# Shaping a helical minibinder for a calmodulin-like protein

The target, a neo-calmodulin-like protein from Asterias: MANPRYDAAFALFDADKDGKVSKSEFGAALKKLGRDPTELQLTELMKQVDKDANGFIDKNEFYQMMEAQKGKEKQNMQEAFKKFDKDGNGYISKSELKETMKGLGVTLTDADVVDIIKNVDVDHDGRISFAEFEKMMDNM

The starting binder, 78 residues long: SPILIAMLLAASLFLIILIMVKEIRLRRSEEEGDEGLTEEERKKKIKKLKRDIKRIKKALKKLEKERFVDMLMNMMNQ

In silico complex, binder last:
Amino acid sequence: MANPRYDAAFALFDADKDGKVSKSEFGAALKKLGRDPTELQLTELMKQVDKDANGFIDKNEFYQMMEAQKGKEKQNMQEAFKKFDKDGNGYISKSELKETMKGLGVTLTDADVVDIIKNVDVDHDGRISFAEFEKMMDNM
Amino acid sequence: SPILIAMLLAASLFLIILIMVKEIRLRRSEEEGDEGLTEEERKKKIKKLKRDIKRIKKALKKLEKERFVDMLMNMMNQ
């Protein structure tokens, strides 16, 4: 089953395109991305992800890793959502969107706000729910 | 760190909204025109909006990479 986000993430590490990633390939890729993991750290990563202990992470094991992290990601998304949902009611209103963007240096017209809400407001309630926020982040 | 990840997600949301704003403004400029602008000024605005959208989309992909890499580093430190 194809997942473009997971495929793109896997491609960061599968340098030789053989469909699997070794510990050394993880290390090399992370160094290229500005990190410097120790050998012990890389061993710990492989321990958590390489379920069949064959020394490689295939796409299926990688997908399982990404799915296992979704609970933590949802928690982090809830914290990010709170920075926009100023009154804490579980929604981002038109006025909150306009105010938040203005505070970040972007002035939205009323027409801008209407069109933004129209693009993301699946429930047609004139607000952005956490579920709609999750969809926006997932479609990146 | 959980604080860093939340900041990267909030930045990603800001960039997604900014893309939407610029795409909406681009569509209006192309379809409806701009009051008070010459045709040359309008064409410059459209070109800048297109360039900005491309640059912001690239920055968004970089933030996604950073969040993923941070997730991996956090897993290594357990």

The binder has two helices. The first lies against a hydrophobic surface that includes target Phe84, Met101 and Met136, with the acidic Asp112 and Asp115 nearby. The second meets another hydrophobic patch around target Phe13, Leu45 and Met66, bordered by Arg5 and Arg35.

Every structure and outcome here comes from computed predictions, not measurements. Each design changes the binder in the best design so far and is compared with it.

## Phe68 to Leu

How does predicted binding shift, if at all, with Phe68 to Leu?

Result: It holds about level. On the second helix, Phe68 rests against target Ala9, Leu12, Phe13, Phe62 and Met66. The smaller leucine gives up Leu12 and Phe62 but keeps the rest, so an aromatic ring appears dispensable. The starting design stays.

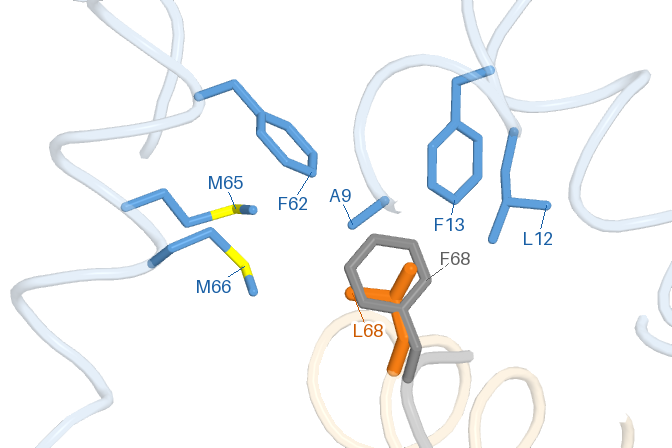
Phe68 to Leu near target Ala9, Phe13 and Met66, with the old side chain gray, the new one orange and target residues blue. These views use one predicted model apiece and draw its polar contacts as dashes; the text follows the consensus of the predictions, so the two can differ.

## Arg67 to Tyr

Can Arg67 to Tyr out-bind the best design so far?

Result: No, the prediction is a tie. Arg67 sits near the like charge of target Arg5, whereas the neutral tyrosine leans on target Glu73. Binder Met73 gains target Pro37 while binder Phe68 loses target Leu12, so gains and losses may cancel.

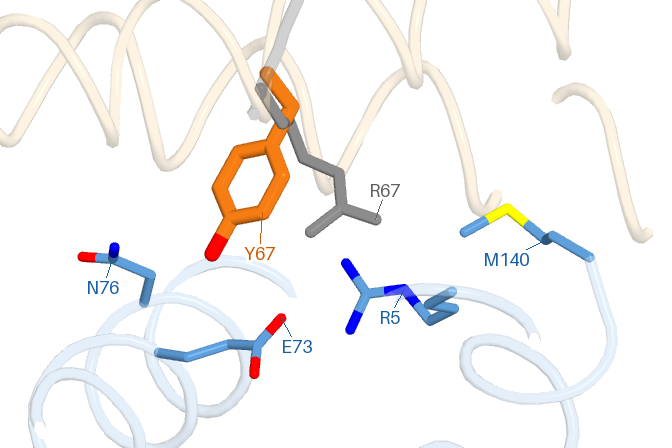
Arg67 to Tyr, with target Arg5 and Glu73.

## Glu64 to Arg and Glu66 to Ile

Would we expect Glu64 to Arg with Glu66 to Ile to bind less well?

Result: No, comparable binding is expected. These second-helix glutamates form salt bridges with target Arg5 and Arg35, respectively, and both bridges go. Arg64 keeps contact with target Met140 and adds a hydrogen bond to its backbone; Ile66 finds no lasting partner. Neither bridge seems essential in this combination.

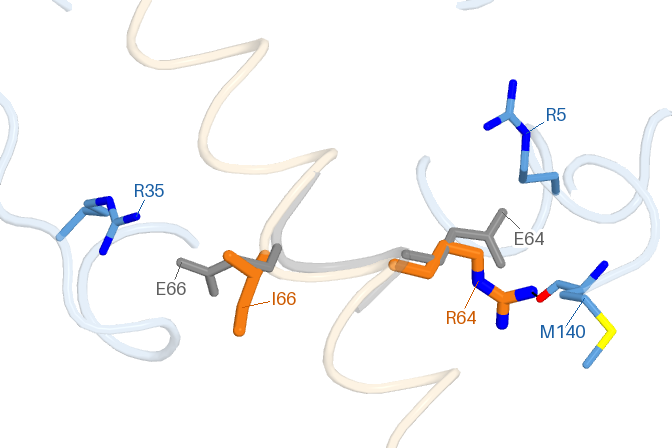
Glu64 to Arg and Glu66 to Ile, with target Arg5, Arg35 and Met140.

## Arg27 to His

Is the Arg27 to His design a stronger binder?

Result: No, it is predicted to bind about as well. Neither side chain at this first-helix position holds on to the target, which probably explains the tie. A new contact between binder Ala6 and target Glu79 brings no evident benefit.

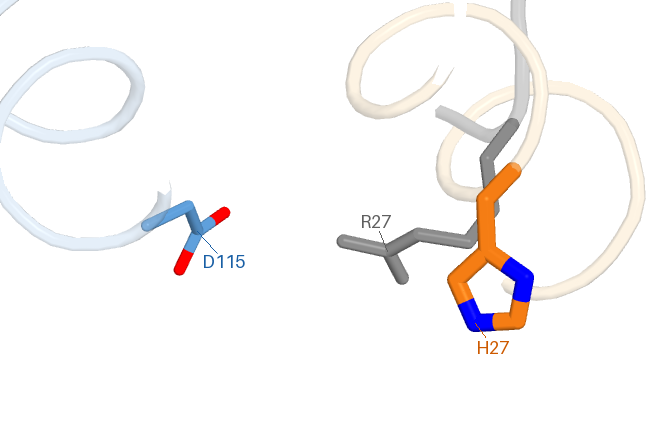
Arg27 to His, with target Asp115.

## Arg25 to Glu and Leu60 to Gly

What happens to predicted binding with Arg25 to Glu and Leu60 to Gly?

Result: It shifts downward, and the binder can no longer be placed reliably. Arg25 had paired with target Asp112 and hydrogen-bonded to the backbone of target Thr107, while Leu60 rested on target Met140. Glutamate could repel the aspartate, and glycine could loosen the second helix. Either or both may be responsible.

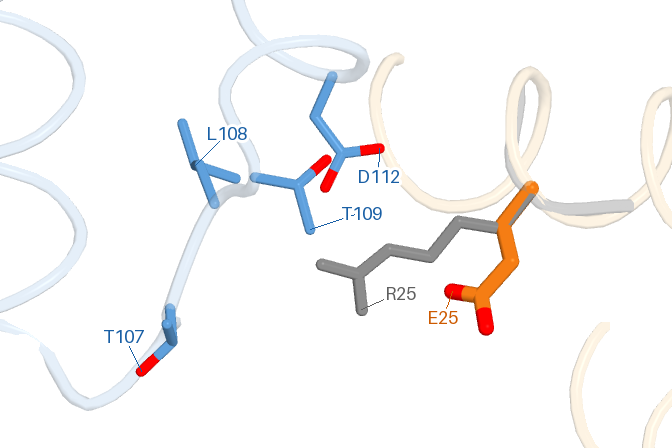
Arg25 to Glu, with the variant laid onto the earlier pose beside target Thr107 and Asp112.

## Pro2 to Ala and Ile17 to Phe

Can Pro2 to Ala with Ile17 to Phe out-bind the best design so far?

Result: No, they tie in the prediction. Near the binder's tip, alanine loses proline's faint contact with target Asn76. Phe17 keeps isoleucine's partners, target Leu97 and Met101, and also reaches Phe84, Ile116, Ile128 and Met136. The pocket accommodates a ring, yet the wider contact brings this pair no advantage.

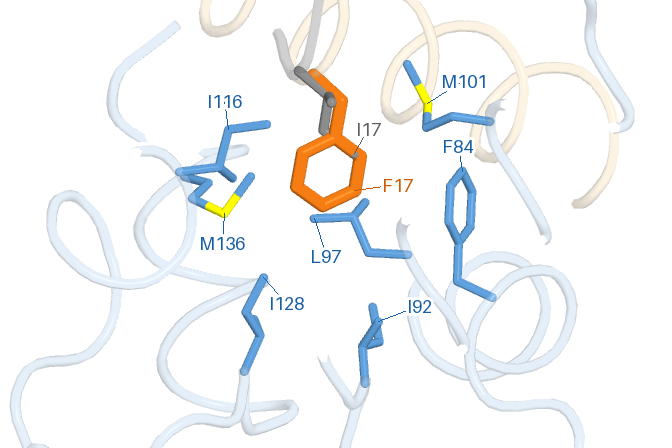
Ile17 to Phe among target Phe84, Leu97, Met101, Ile116, Ile128 and Met136.

## Leu72 to Ala and Met73 to Arg

Should we anticipate poorer binding from Leu72 to Ala with Met73 to Arg?

Result: Yes, weaker binding is predicted, with no dependable pose. On the second helix, Leu72 had nestled against target Phe13 and Met65, and Met73 lay along target Arg35. Alanine may leave a cavity and arginine may bring like charges together, but we cannot separate their effects.

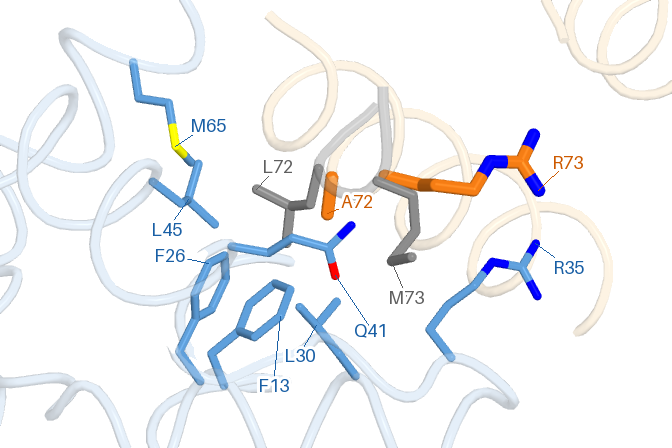
Leu72 to Ala and Met73 to Arg, with target Phe13, Arg35 and Met65.

## Met20 to Arg

Does Met20 to Arg make a stronger binder?

Result: Yes, far stronger in the prediction. Met20, on the first helix, sits against target Ile116, Val120 and Met136. Arg20 has no lasting target contact, and the binder settles into a different pose. Binder Ile3 gains target Glu79 and Lys83, binder Ile5 moves from target Asn76 to Glu73, and binder Leu9 leaves target Asn76 and Met77.

Burying a charge among hydrophobic groups is costly, so arginine plausibly disfavors the old pose and lets a better one prevail. This becomes the best design so far, and Arg20 is carried forward.

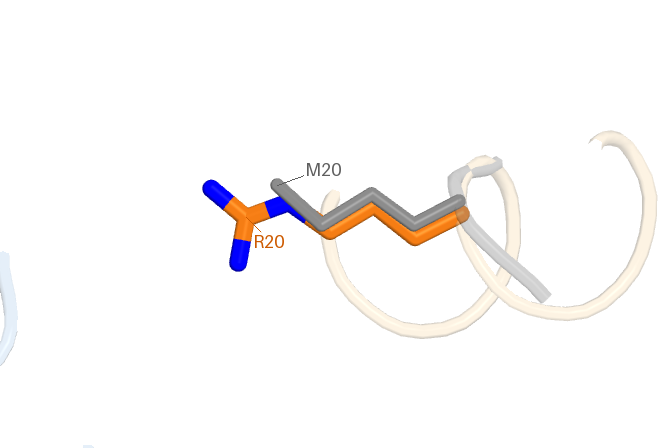
Met20 to Arg, with the old binder laid onto the new pose and no target residue close enough to draw.

## Ile17 to Val

Which way, if any, does Ile17 to Val move predicted binding?

Result: It stays about the same. In the new pose, Ile17 meets target Asn119 and Met136. The shorter valine keeps only Asn119, while binder Arg67 gains a contact with target Glu73. Reaching Met136 from here appears optional.

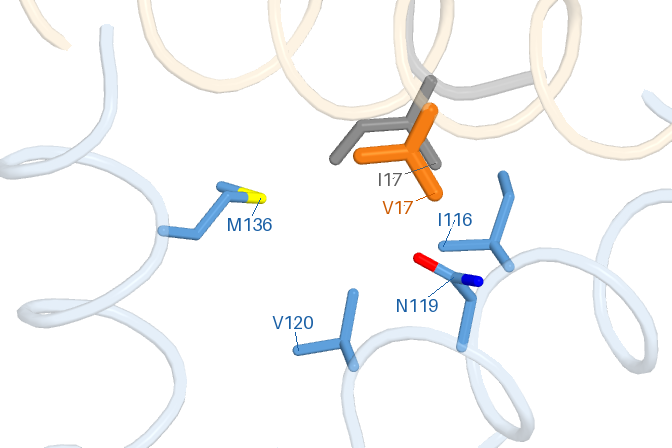
Ile17 to Val, with target Asn119 and Met136.

## Leu9 to Phe

Can Leu9 to Phe out-bind the best design so far?

Result: No, it is predicted to fall far short. Leu9, on the first helix, touches target Glu73, Met137 and Met140. Phenylalanine loses Met140 and picks up target Asn76 and Met77, this position's partners in the starting pose. The rigid ring may unsettle the newer fit, although the contacts alone do not explain so large a loss. Leu9 stays.

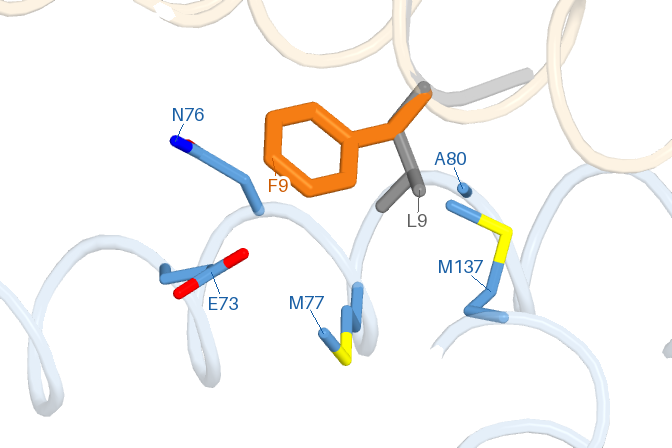
Leu9 to Phe, with the old binder laid onto the new pose near target Glu73, Asn76, Met77 and Met137.

## Ser12 to Val and Leu13 to Tyr

Would we expect Ser12 to Val with Leu13 to Tyr to bind less well?

Result: No, better binding is expected. On the first helix, Val12 grazes target Arg5, where serine had no regular partner. Tyr13 keeps leucine's contacts with target Met136, Met137 and Met140 and extends to Lys74. An aromatic ring suits both methionine and the hydrocarbon stem of lysine, but credit belongs to the pair. Both changes join the best design so far.

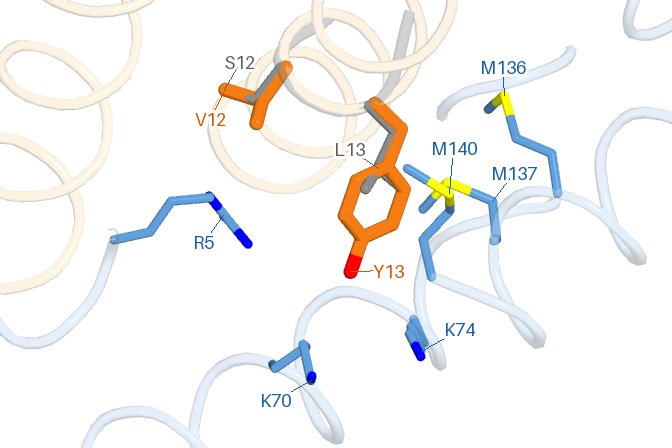
Leu13 to Tyr and Ser12 to Val, with target Arg5, Lys74, Met136, Met137 and Met140.

## Pro2 to Ala

Is the design with Pro2 to Ala alone a stronger binder?

Result: No, its predicted binding is much the same. Proline and alanine each just brush target Asn76, suggesting that the tip contributes little. Binder Val69 also loses target Leu30 and Leu33, without evident cost.

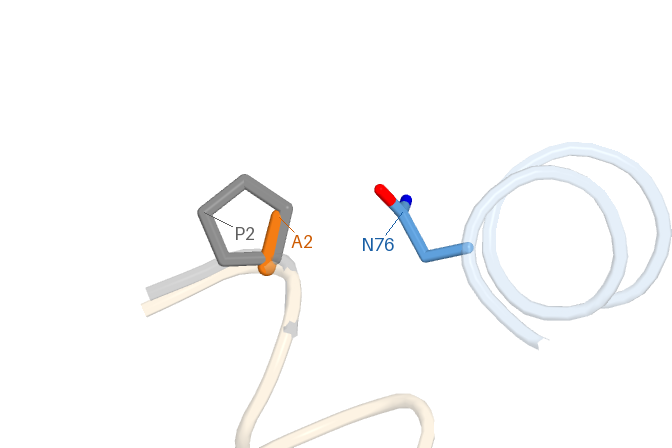
Pro2 to Ala, with target Asn76.

## Ile16 to Met

How does predicted binding respond to Ile16 to Met?

Result: It does not shift appreciably. Both side chains reach from the first helix to target Arg5 and Met140. A branched hydrophobic group and a flexible one seem to serve equally well.

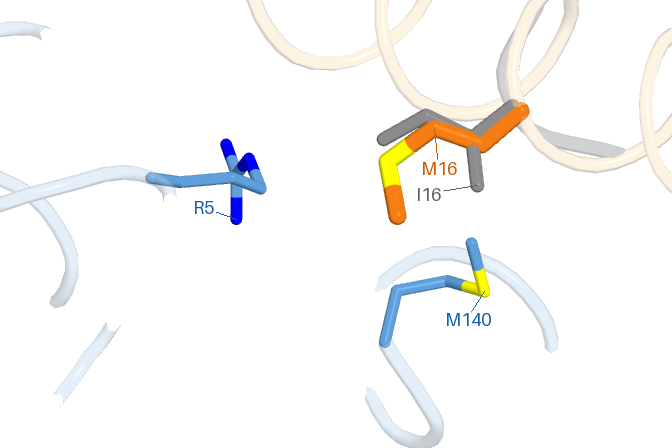
Ile16 to Met, with target Arg5 and Met140.

## Val12 to Ile

Can Val12 to Ile out-bind the best design so far?

Result: No, a tie is predicted. Isoleucine loses valine's glancing contact with target Arg5, and binder Ile16 parts from that arginine too. Position 12 appears peripheral, with little use for an extra carbon.

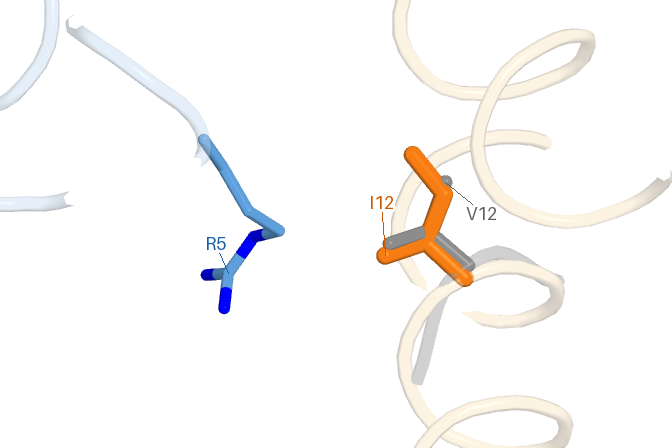
Val12 to Ile, with target Arg5.

## Lys22 to Glu

Should we anticipate poorer binding from Lys22 to Glu?

Result: Yes, weaker binding is predicted. Lys22, on the first helix, forms salt bridges with target Asp112 and Asp115. Glutamate puts a negative charge beside both, and repulsion is the likely problem. Binder Lys45 picks up a bridge to Asp112, but other contacts rearrange, with binder Leu9 and Tyr13 both losing target Met137. Lys22 stays.

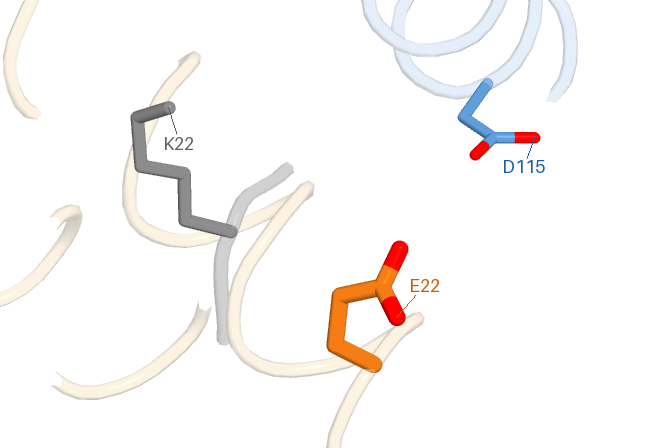
Lys22 to Glu, with the old binder laid onto the new pose beside target Asp115.

## Leu4 to Phe and Leu18 to Lys

Do Leu4 to Phe and Leu18 to Lys make a stronger binder?

Result: No, the design is predicted to be far weaker, and its placement is uncertain. Both positions are on the first helix: Leu4 only skims target Leu104, while Leu18 lies against target Asp112, Asp115 and Ile116. Lysine might suit the aspartates but would replace hydrophobic cover for Ile116 with a charge. The bulkier Phe4 could also be at fault.

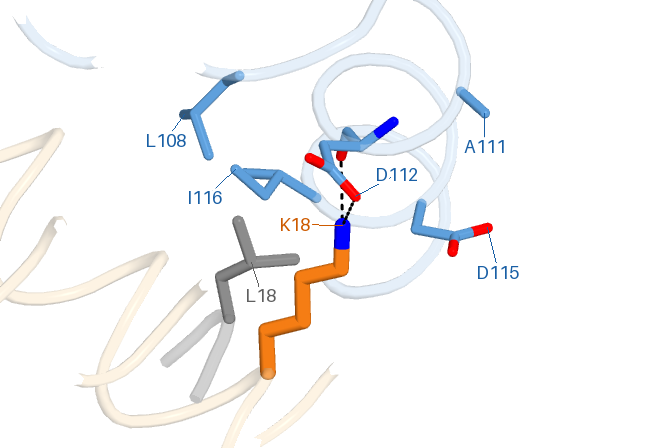
Leu18 to Lys, with target Asp112, Asp115 and Ile116.

## Arg67 to Tyr, with Arg20, Val12 and Tyr13 present

Does predicted binding shift with Arg67 to Tyr in this setting?

Result: It stays about level. Arg67 now has a salt bridge to target Glu73, though it remains near target Arg5. Tyrosine rests on Glu73 and hydrogen-bonds to it, while binder Met75 loses side-chain contact with target Gln48. Giving up both an attraction and a repulsion may be an even trade.

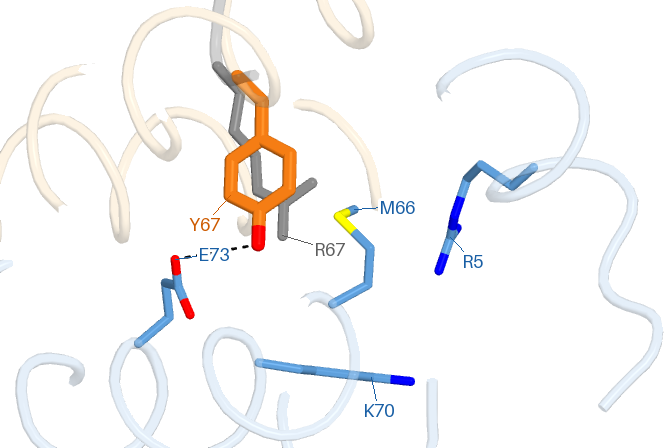
Arg67 to Tyr, with target Arg5 and Glu73.

## Arg67 to Gln

Can Arg67 to Gln out-bind the best design so far?

Result: No, the prediction puts them level. Glutamine makes only light contact with target Arg5 and Glu73. Elsewhere, binder Ala6 gains a backbone hydrogen bond to Glu73, binder Phe68 gains target Leu12, and binder Ile16 loses Arg5. Position 67 seems comfortable with charged, aromatic or neutral polar groups.

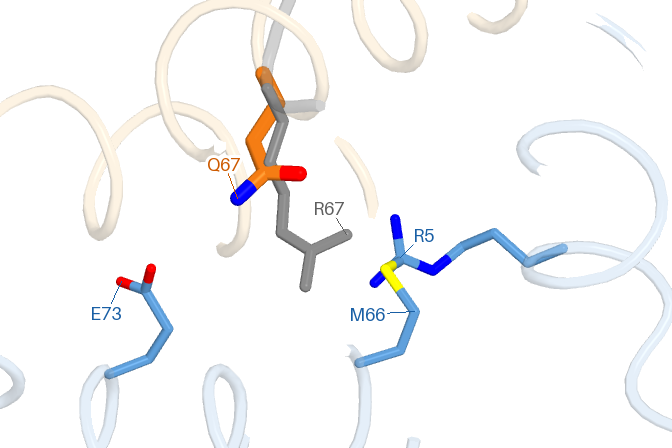
Arg67 to Gln, with target Arg5 and Glu73.

## Phe68 to Leu, with Arg20, Val12 and Tyr13 present

Would we expect Phe68 to Leu to bind less well here?

Result: No, better binding is expected. Phe68 by now touches only target Ala9 and Met66. Leucine keeps both and adds target Phe13. In the starting design, phenylalanine already reached Phe13 and the same change was neutral, so its value appears to depend on the surrounding fit. Leu68 is carried forward.

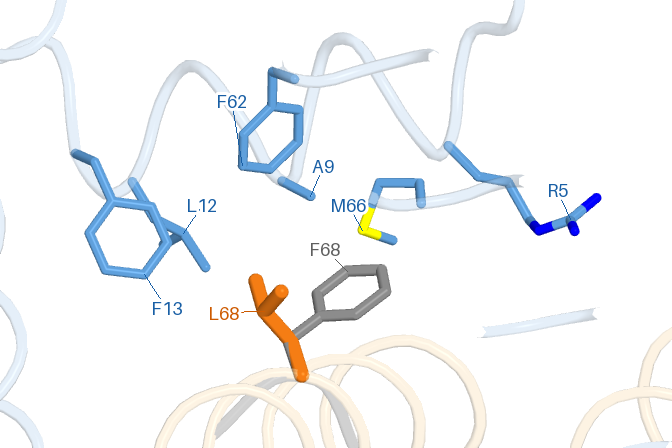
Phe68 to Leu, with target Ala9, Phe13 and Met66.

## The resulting binder

The best design overall combines Met20 to Arg, Ser12 to Val, Leu13 to Tyr and Phe68 to Leu. It is predicted to bind far better than the starting design, with a confidently modelled interface.

Its sequence: SPILIAMLLAAVYFLIILIRVKEIRLRRSEEEGDEGLTEEERKKKIKKLKRDIKRIKKALKKLEKERLVDMLMNMMNQ

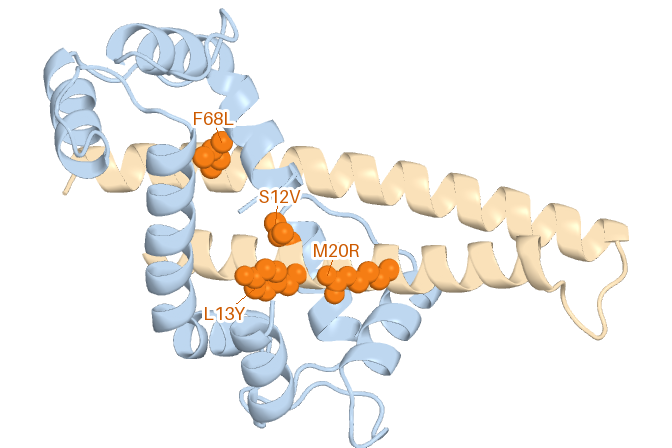
The whole final complex, with the target pale blue, the binder pale orange and the changed side chains as orange spheres.

## What this target wants from a binder

The predictions favor a hydrophobic face on each helix. On the first, binder Phe14, never itself varied, ends up in the pocket lined by target Phe84, Leu97, Met101, Ile116 and Met136. Binder Leu9 and Tyr13, the latter introduced with Val12, lie against target Met137, and binder Leu18 covers target Ile116. On the second, binder Leu68, Leu72, Met75 and Met76 spread across target Phe13, Leu45, Met65 and Met66, with leucine preferred to phenylalanine at 68 in the final setting.

They also favor positive charge facing target Asp112 and Asp115, supplied by binder Lys22, Arg25 and Arg55. Arginine is preferred to methionine at binder position 20, apparently for the pose it encourages. Binder positions 2, 12, 16, 17, 27, 64, 66 and 67 tolerate the alternatives tried, in the settings where they are tried.

The predictions argue against phenylalanine at binder position 9 and glutamate at 22. They also disfavor Glu25 with Gly60, Ala72 with Arg73, and Phe4 with Lys18, though only as pairs. Above all, they favor side chains that suit the pose of the whole binder, since added contacts alone do not reliably improve predicted binding.